The target is a bacterial dTDP-4-dehydrorhamnose 3,5-epimerase, an enzyme that helps make the sugar rhamnose; the sequence used here may be one domain of it.

Target sequence: MIDGVLLTPLKRVYHPSGDILHAMKASSPGFHGFGEAYFSLIKKDFIKGWKRHNRLTLNLIVPVGSIRFVICDDRYKENNTPEFLDVIIDKDNYVRLTIPPGVWVCFKGLEETNLLMNIIAEEHDMAESDNIPLEAINFSF

The binder is a nanobody, numbered straight along its chain. Each variant below is built on the running best, the most favored design up to that point.

Starting nanobody: QVQLQESGGGLVQPGGSLRLSCAASGSLFSLYSLGWYRQPPGKQREWVATILSNGETLYADSVKGRFAISRDNAKNTVYLQMNDLKPEDTAVYYCNAEQDDDESWGQGTQVTVSS

The predicted pose of the binder on its target:
């Protein structure tokens, strides 16, 4: 387990007219205040990333579809190899993924329609994040 | 939207050097991750080098020690210094800029390494 990454089980409440999917409470582990929430779509077999946030903690929820998240922790690269976490989040593993600043994240859509929501404590700021190509980190998808 | 234009390609002998430039138009250049890719004849495009907004550099194994990427934010320009060129470096070289979901590509510049 990568230091600071959380996988928090979320409640999915059955209802005959449609389920209620819990997402985030102010008391939730990984919550650092609210600044912005947004949705991101990803098509089947497409991969977005790698992206590193230098200040913001991410709280990611997958209400629709199935998404494979890969996290690469190279924060301790002096005398250490990078550490990886590889997790699929969907209806069969309904969790909130909390990602601390300083680690690289990518994600792959596994179904025809895949939707995540990201909740962050500040409004989006292009100056605090970085992007590198998928090839720049040695990982076999 | 950032628009990118490469220059500096040409014909060079094995062991020679070239410096590629990529001029950008648009705002917020200093926030982008900038990169160089190349497409050898008959092959798929491959990653060469990336420079982050903080100046951190990353290189494909095939070019480490021979190529150096740099950026000049005052001139909205990214460079690729290519030294000790080999025939396998022959390709069309493309400049790339990426930040968040905003990605731009240049038109490419031909580099030919031939005796």
């Amino acid at each position: 387990m990568i230091d600071g990454v959380l996988l928090t089980p979320l409640k999915r409440v059955y209802h005959p007219s449609g389920d209620i999917l819990h997402a985030m409470k102010a008391s939730s582990p990984g919550f650092h205040g609210f600044g912005e929430a947004y949705f991101s779509l990803i098509k089947k077999d497409f991969i977005k990333g790698w992206k590193r946030h230098n200040r913001l903690t991410l709280n990611l929820i997958v209400p629709v579809g199935s998404i494979r998240f890969v996290i690469c922790d190279d924060r301790y690269k002096e005398n250490n190899t990078p550490e990886f976490l590889d997790v699929i989040i969907d209806k069969d593993n309904y969790v909130r993924l909390t990602i601390p600043p300083g680690v690289w994240v990518c994600f792959k859509g596994l179904e025809e329609t895949n939707l995540l929501m990201n909740i962050i404590a500040e409004e989006h700021d292009m100056a605090e994040s970085d992007n590198i190509p998928l090839e720049a980190i040695n990982f076999s998808f | 939207q950032v628009q990118l234009q490469e220059s500096g390609g040409g014909l060079v002998q094995p062991g020679g050097s070239l410096r590629l430039s990529c001029a950008a138009s648009g705002s917020l250049f200093s926030l982008y991750s900038l990169g160089w890719y190349r497409q050898p004849p008959g092959k798929q495009r491959e990653w060469v080098a990336t420079i982050l907004s903080n100046g951190e550099t990353l290189y494909a194994d095939s070019v480490k020690g021979r190529f150096a990427i740099s950026r000049d934010n005052a001139k909205n320009t990214v460079y690729l210094q290519m030294n000790d060129l080999k025939p396998e470096d022959t390709a069309v070289y493309y400049c790339n800029a990426e930040q968040d979901d905003d990605e731009s590509w240049g038109q490419g510049t031909q580099v030919t390494v031939s005796s």

The site on the target is mixed. Strands supply K51, R52, W104 and the run S129, D130, N131 and I132; loops add G49, H124, M126, A127 and P133; a helix adds E135 and A136. So a binder meets greasy patches (M126, A127, W104, I132, P133, A136), two positive charges (K51, R52) and a negative one (D130). Every structure and every outcome here is computed, and none has been measured in a lab.

## L52->H

Is L52->H likely to make the binder stickier toward the target? No, it is predicted to be far less sticky, and the running best stays put. In the starting design, L52 sits in CDR2 and packs against the target's D130 and I132. The model can't place the histidine with any confidence, so its contacts are unknown. A likely reason is that histidine is more polar than leucine and gives up greasy contact.

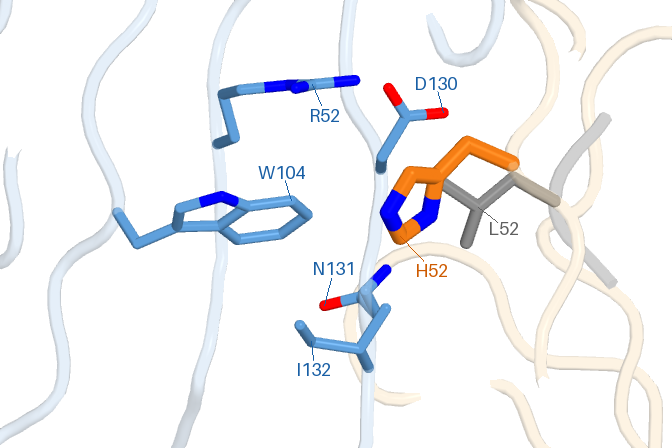
L52->H in close-up, with the old side chain in gray, the new one in orange and target residues including W104, D130 and I132 in blue. Here and below, any dashes link polar atoms that lie close in one sampled model; the text follows the consensus of the predictions, so the two can differ.

## T50->S + L52->H

Is T50->S + L52->H a neutral change as far as binding goes? No, it's predicted to be strongly detrimental, so neither substitution is kept. The binder's T50 only grazes the target's I132 and P133, while L52 packs on D130 and I132. Neither new side chain gets a trustworthy position. Histidine at 52 is enough to account for a large drop by itself, so this variant says little about serine at 50.

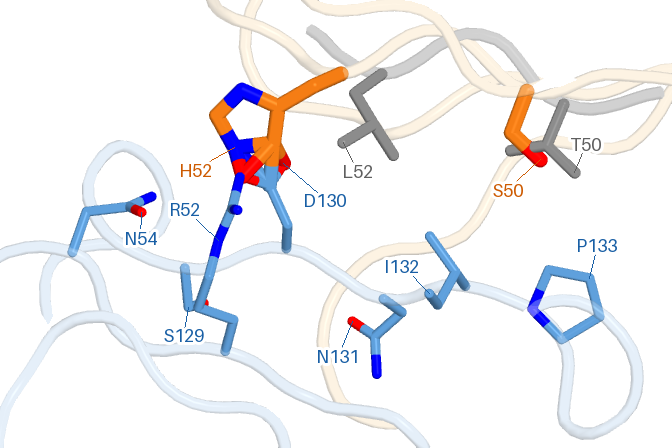
T50->S + L52->H, shown with target residues including D130, I132 and P133.

## L28->I + L31->K

Please excuse the basic question, but what does L28->I + L31->K do to affinity for the target? It is predicted to reduce it, and the running best is unchanged. Both positions are in CDR1. Isoleucine at 28 settles against the target's M126, which L28 hardly reached. L31 packs on M126 and A127, but the lysine replacing it keeps only a faint touch on M126. The loss may come from putting a charge against a greasy patch, though the pair isn't separated here.

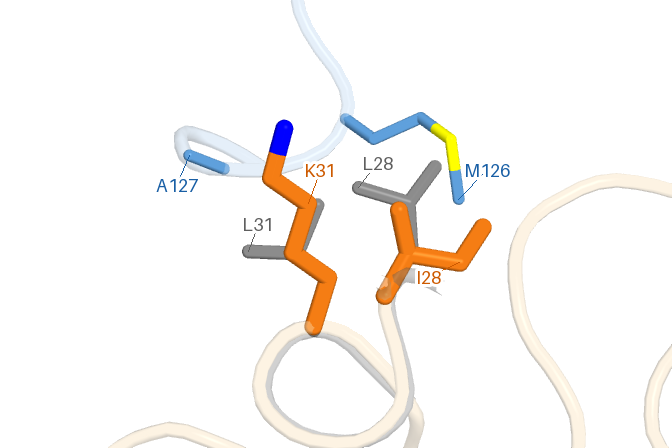
L28->I + L31->K beside the target's M126 and A127.

## T50->E + D100->K

Is the T50->E + D100->K variant a stronger binder? No, it's predicted to be a much weaker one, and it is dropped. D100, in CDR3, forms a salt bridge with the target's K51, hydrogen-bonds to H124, and uses its backbone to hydrogen-bond to N131. T50 makes only light contact. The model is unsure where either new side chain goes. Lysine at 100 would probably repel K51, but glutamate at 50 could also contribute.

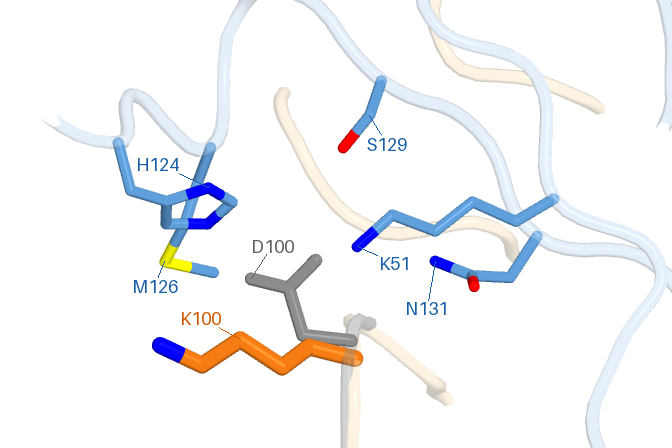
T50->E + D100->K, viewed around position 100 with the target's K51, H124 and N131.

## L58->W

Determine whether the L58->W variant retains, exceeds, or falls short of the binding of the running best. It is predicted to exceed it, and W58 is carried forward. L58, in CDR2, packs on the target's I132 alone. Tryptophan keeps that contact and adds W104, A136 and I137. The likely gain is simply size: a large aromatic side chain covers more of this greasy surface.

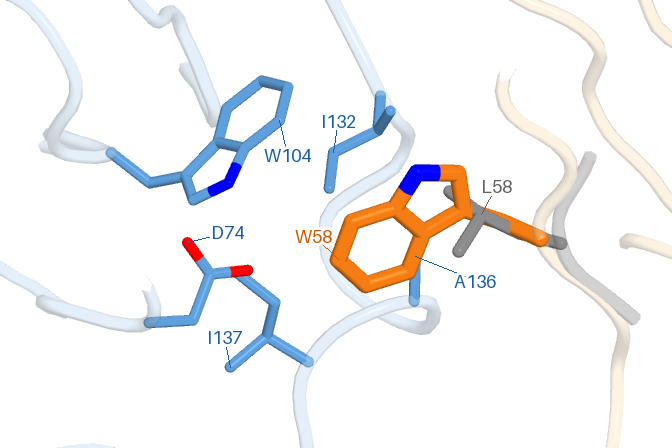
L58->W with the target's W104, I132, A136 and I137.

## D100->K

Briefly: D100->K and binding? The substitution is predicted to impair it, so D100 stays. The aspartate's salt bridge with the target's K51 disappears, as do its hydrogen bonds to H124, S129 and N131. The lysine is left packing on H124, and the neighboring Q99 loses its hydrogen bonds to S129. The simplest reading is charge: a positive side chain now faces a positive K51.

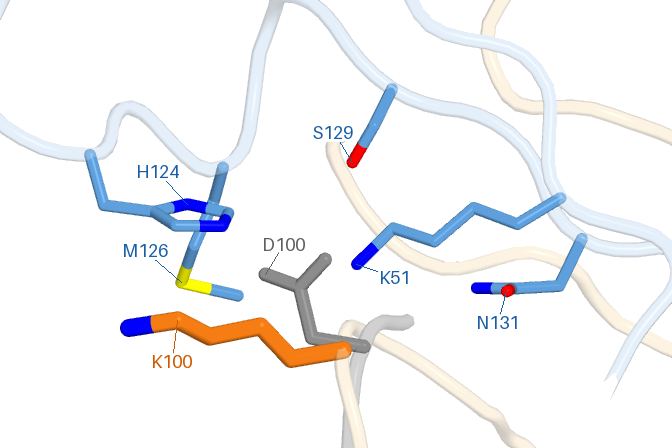
D100->K near the target's K51, H124, S129 and N131.

## L52->I

Is L52->I likely to make the binder stickier toward the target? Yes, it's predicted to be stickier, and I52 joins the running best. The contacts don't clearly say why. L52 now packs on the target's W104 and D130, and isoleucine keeps only D130. Nearby, T50 gains packing on P133 and S53 gains a hydrogen bond to D130, but W58 loses I137 and Q99 loses a hydrogen bond to S129. At least the new side chain stays compact and greasy.

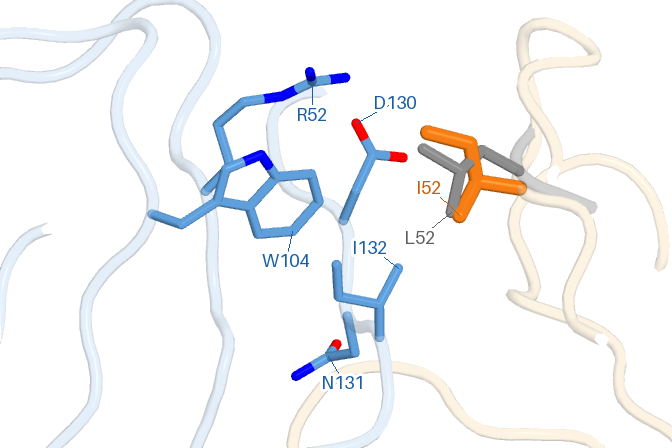
L52->I with the target's W104, D130 and I132.

## Q99->G

Is Q99->G a neutral change as far as binding goes? Yes, it's predicted to be about neutral, and Q99 is kept. That is notable, because Q99 hydrogen-bonds to the backbone of the target's M126 and S129 and packs on M126. Glycine, with no side chain to offer, only brushes M126 and N131, and D100 loses its backbone hydrogen bond to N131. Perhaps the glutamine's polar contacts add little overall.

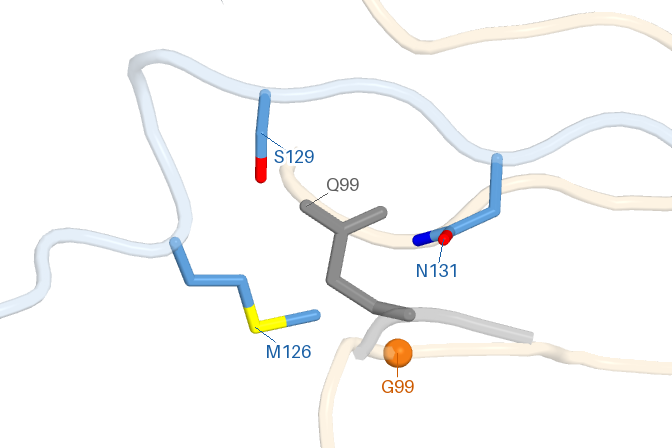
Q99->G beside the target's M126, S129 and N131.

## E98->R + Q99->H

Please excuse the basic question, but what does E98->R + Q99->H do to affinity for the target? It is predicted to raise it, and both substitutions are carried forward. R98 packs on the target's N131, just as E98 did. H99 keeps the packing on M126 and the hydrogen bond to its backbone, but loses the one to S129. Next door, D100 gains packing on K51 and a side-chain hydrogen bond to N131, and gives up H124. These shifts don't settle the cause, and the two substitutions can't be credited separately.

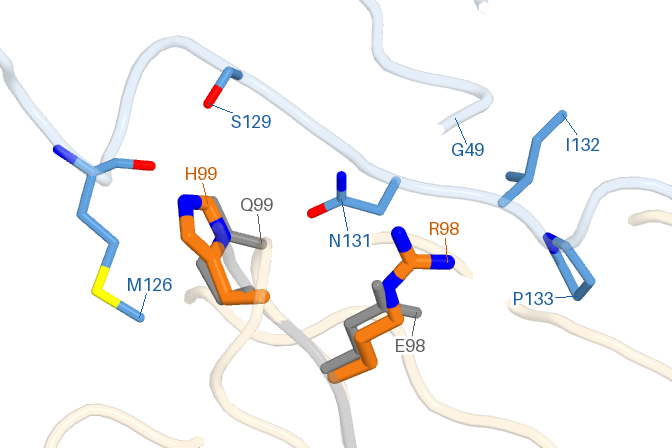
E98->R + Q99->H with target residues including M126, S129 and N131.

## S33->N + I52->T

Is the S33->N + I52->T variant a stronger binder? No, it's predicted to be a weaker binder, so S33 and I52 remain. S33, in CDR1, hydrogen-bonds to the backbone of the target's N131; asparagine packs on D130 and N131 without that bond. T52 still packs on D130. S53 adds a backbone hydrogen bond to D130, while H99 loses its bond to the backbone of M126. Threonine is less greasy than isoleucine, which may hurt, but either substitution could be responsible.

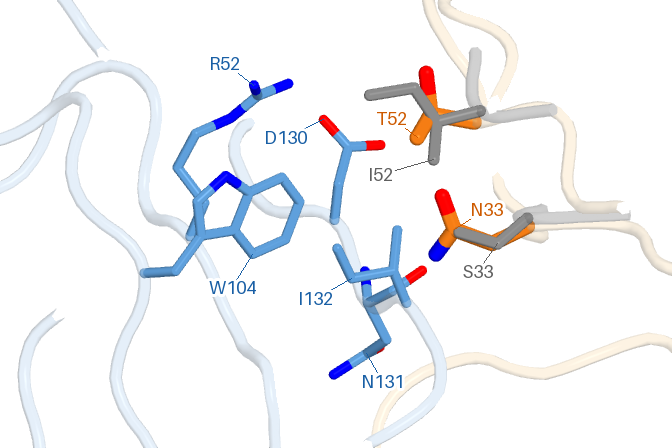
S33->N + I52->T, viewed around position 52 with the target's W104, D130 and N131.

## R98->S + H99->R

Determine whether the R98->S + H99->R variant retains, exceeds, or falls short of the binding of the running best. It is predicted to fall short, and R98 and H99 stay. Serine at 98 has no steady contact with the target, where R98 packs on N131; it is probably too short. R99 still packs on M126 but loses the hydrogen bond to its backbone. L31 and Y32 also lose M126, and D100 loses its backbone bond to N131. The blame can't be divided.

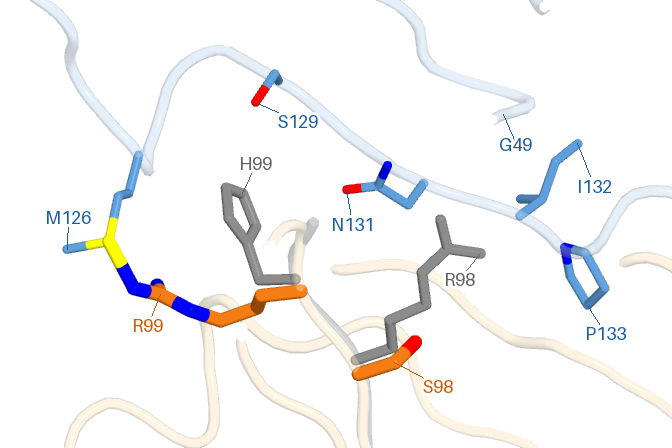
R98->S + H99->R with target residues including M126, S129 and N131.

## S53->R

Briefly: S53->R and binding? No real effect is predicted, and S53 is kept. On paper the arginine looks busy: S53's hydrogen bond to the target's D130 becomes a salt bridge, with added packing on A127 and a hydrogen bond to its backbone. Meanwhile, H99 loses its hydrogen bond to the backbone of M126. The gains may be offset by that loss and by the cost of holding a long, flexible side chain still.

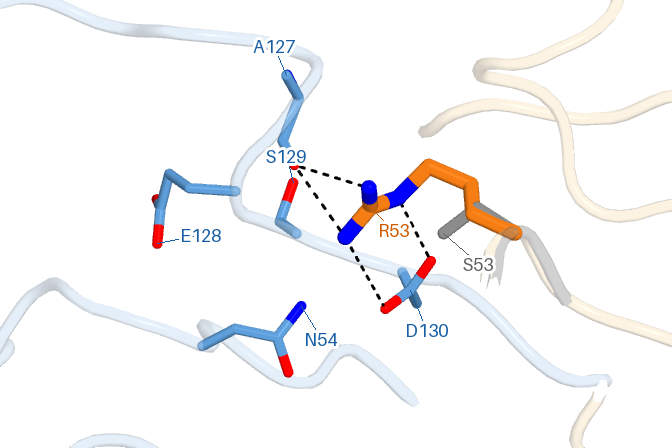
S53->R near the target's A127 and D130.

## L31->V

Is L31->V likely to make the binder stickier toward the target? No, its stickiness is predicted to be about unchanged, and L31 remains. Valine packs on the target's M126 and A127, exactly as leucine does. Both side chains are greasy, which is probably what this patch asks for.

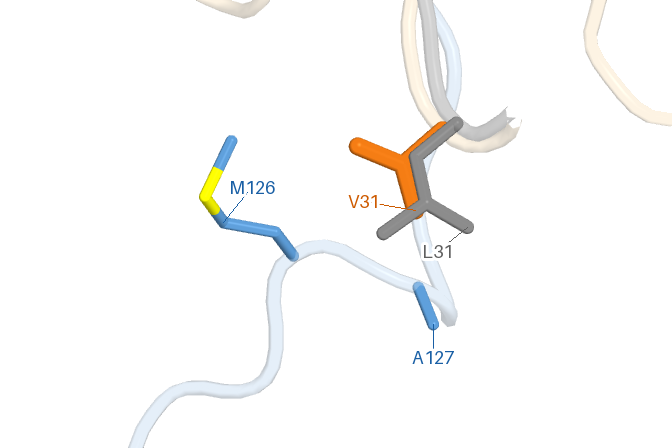
L31->V against the target's M126 and A127.

## S33->T

Is S33->T a neutral change as far as binding goes? Yes, it's predicted to be close to neutral, and S33 stays. Threonine preserves the hydrogen bond to the backbone of the target's N131 and also packs on that residue, while D100 loses its packing on K51. Threonine is still small and still carries a hydroxyl, which likely explains why it is tolerated.

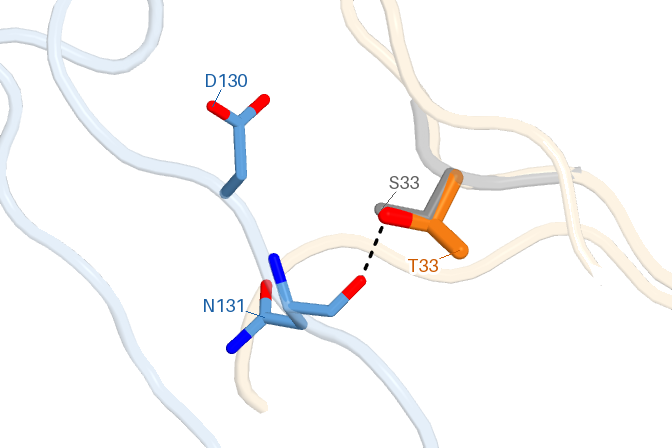
S33->T with the target's D130 and N131.

## I52->R + S53->N

Please excuse the basic question, but what does I52->R + S53->N do to affinity for the target? It is predicted to reduce it sharply, so both substitutions are discarded. The binder's new arginine forms a salt bridge with the target's D130, but it also lies close to the target's own R52, and those like charges probably repel. N53 scarcely meets D130, where S53 had a hydrogen bond. D101 gains a salt bridge with K48, while H99 and D100 each lose a hydrogen bond. The split between the two substitutions is unknown.

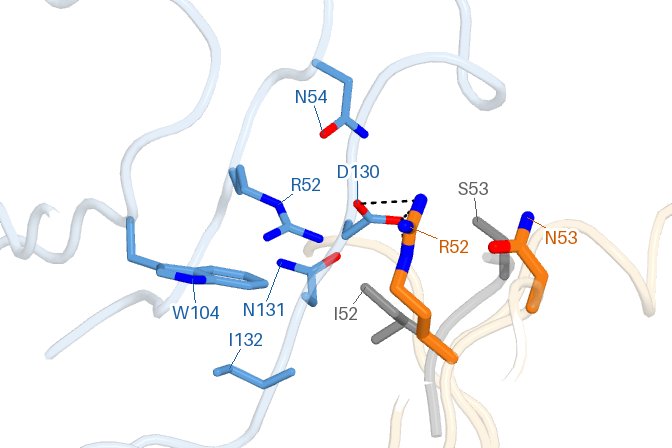
I52->R + S53->N with the target's R52, W104 and D130.

## D100->Y

Is the D100->Y variant a stronger binder? No, it's predicted to be a weaker binder, and D100 holds its place. Tyrosine still packs on the target's K51, and the backbone hydrogen bond to N131 survives. What goes is the salt bridge with K51 and the side-chain hydrogen bond to N131. Tyrosine carries no negative charge to pair with the lysine, which likely accounts for the drop.

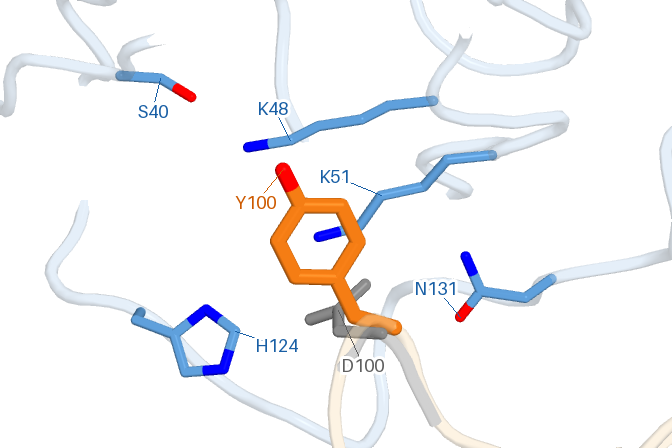
D100->Y with the target's K51, H124 and N131.

## S33->Y

Determine whether the S33->Y variant retains, exceeds, or falls short of the binding of the running best. It is predicted to fall far short, and S33 is retained. Tyrosine packs on the target's N131 but loses the hydrogen bond to its backbone. Contacts elsewhere go too: S53 with D130, R98 with N131, and D100's packing on K51. Tyrosine is probably too bulky for a spot that serine fills neatly.

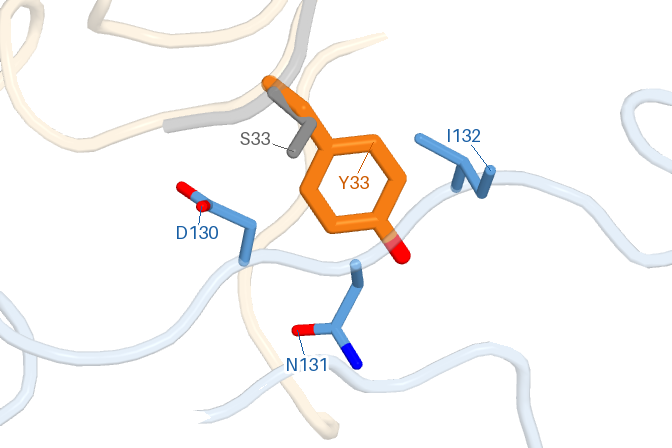
S33->Y with the target's D130, N131 and I132.

## L28->I + I52->Y

Briefly: L28->I + I52->Y and binding? The pair is predicted to impair it badly, and neither substitution is kept. L28 only skims the target's M126, whereas I52 packs on D130. The model has no clear position for either replacement, so the contacts can't explain the result. Tyrosine's bulk at 52 is a plausible culprit, but the pair isn't separated.

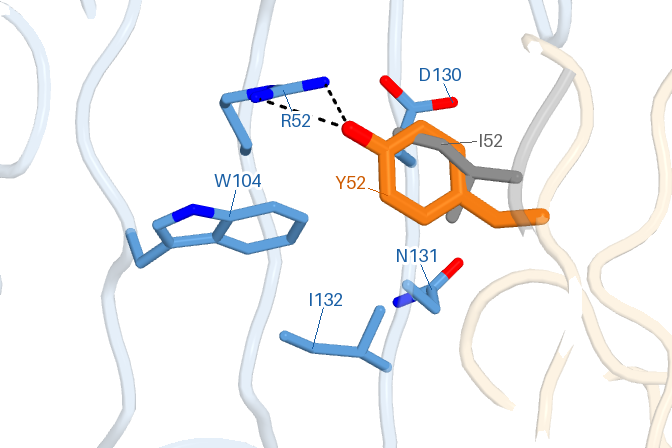
L28->I + I52->Y, viewed around position 52 with the target's W104, D130 and I132.

## The final design

The overall best is the variant carrying L52->I, L58->W, E98->R and Q99->H together, predicted to bind far better than the starting nanobody.

Final nanobody: QVQLQESGGGLVQPGGSLRLSCAASGSLFSLYSLGWYRQPPGKQREWVATIISNGETWYADSVKGRFAISRDNAKNTVYLQMNDLKPEDTAVYYCNARHDDDESWGQGTQVTVSS

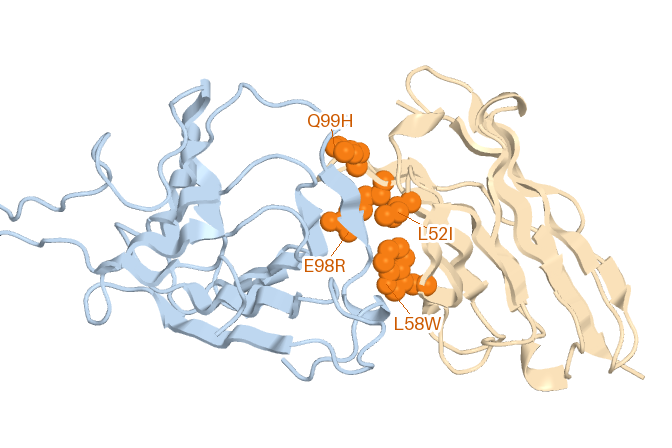
The whole final complex, with the target in pale blue, the binder in pale orange and the side chains that differ from the start as orange spheres.

## What this target wants from a binder

The predictions favor a large aromatic at 58, where tryptophan spreads over the target's W104, I132 and A136. At 52 they favor a compact, greasy side chain: isoleucine beats leucine, and histidine alone does badly. Threonine, arginine and tyrosine also lose there, though always alongside another substitution.

Position 100 wants a negative charge facing the target's K51; lysine and tyrosine each cost predicted affinity on their own. Position 33 wants something small with a hydroxyl, so serine or threonine will do and tyrosine won't. Position 31 suits a greasy side chain against M126 and A127, with leucine and valine about equal.

Arginine at 98 with histidine at 99 is favored as a pair, but their separate shares are unknown. Position 53 tolerates arginine without rewarding it. W47, on P133, E135 and A136, and E56, bridged to the target's R52, also support the modelled interface, but neither is varied here.

Above all, the predictions advise against positive charge opposite K51 and bulk at 33. They also show that a new contact, even a salt bridge, doesn't guarantee a better design.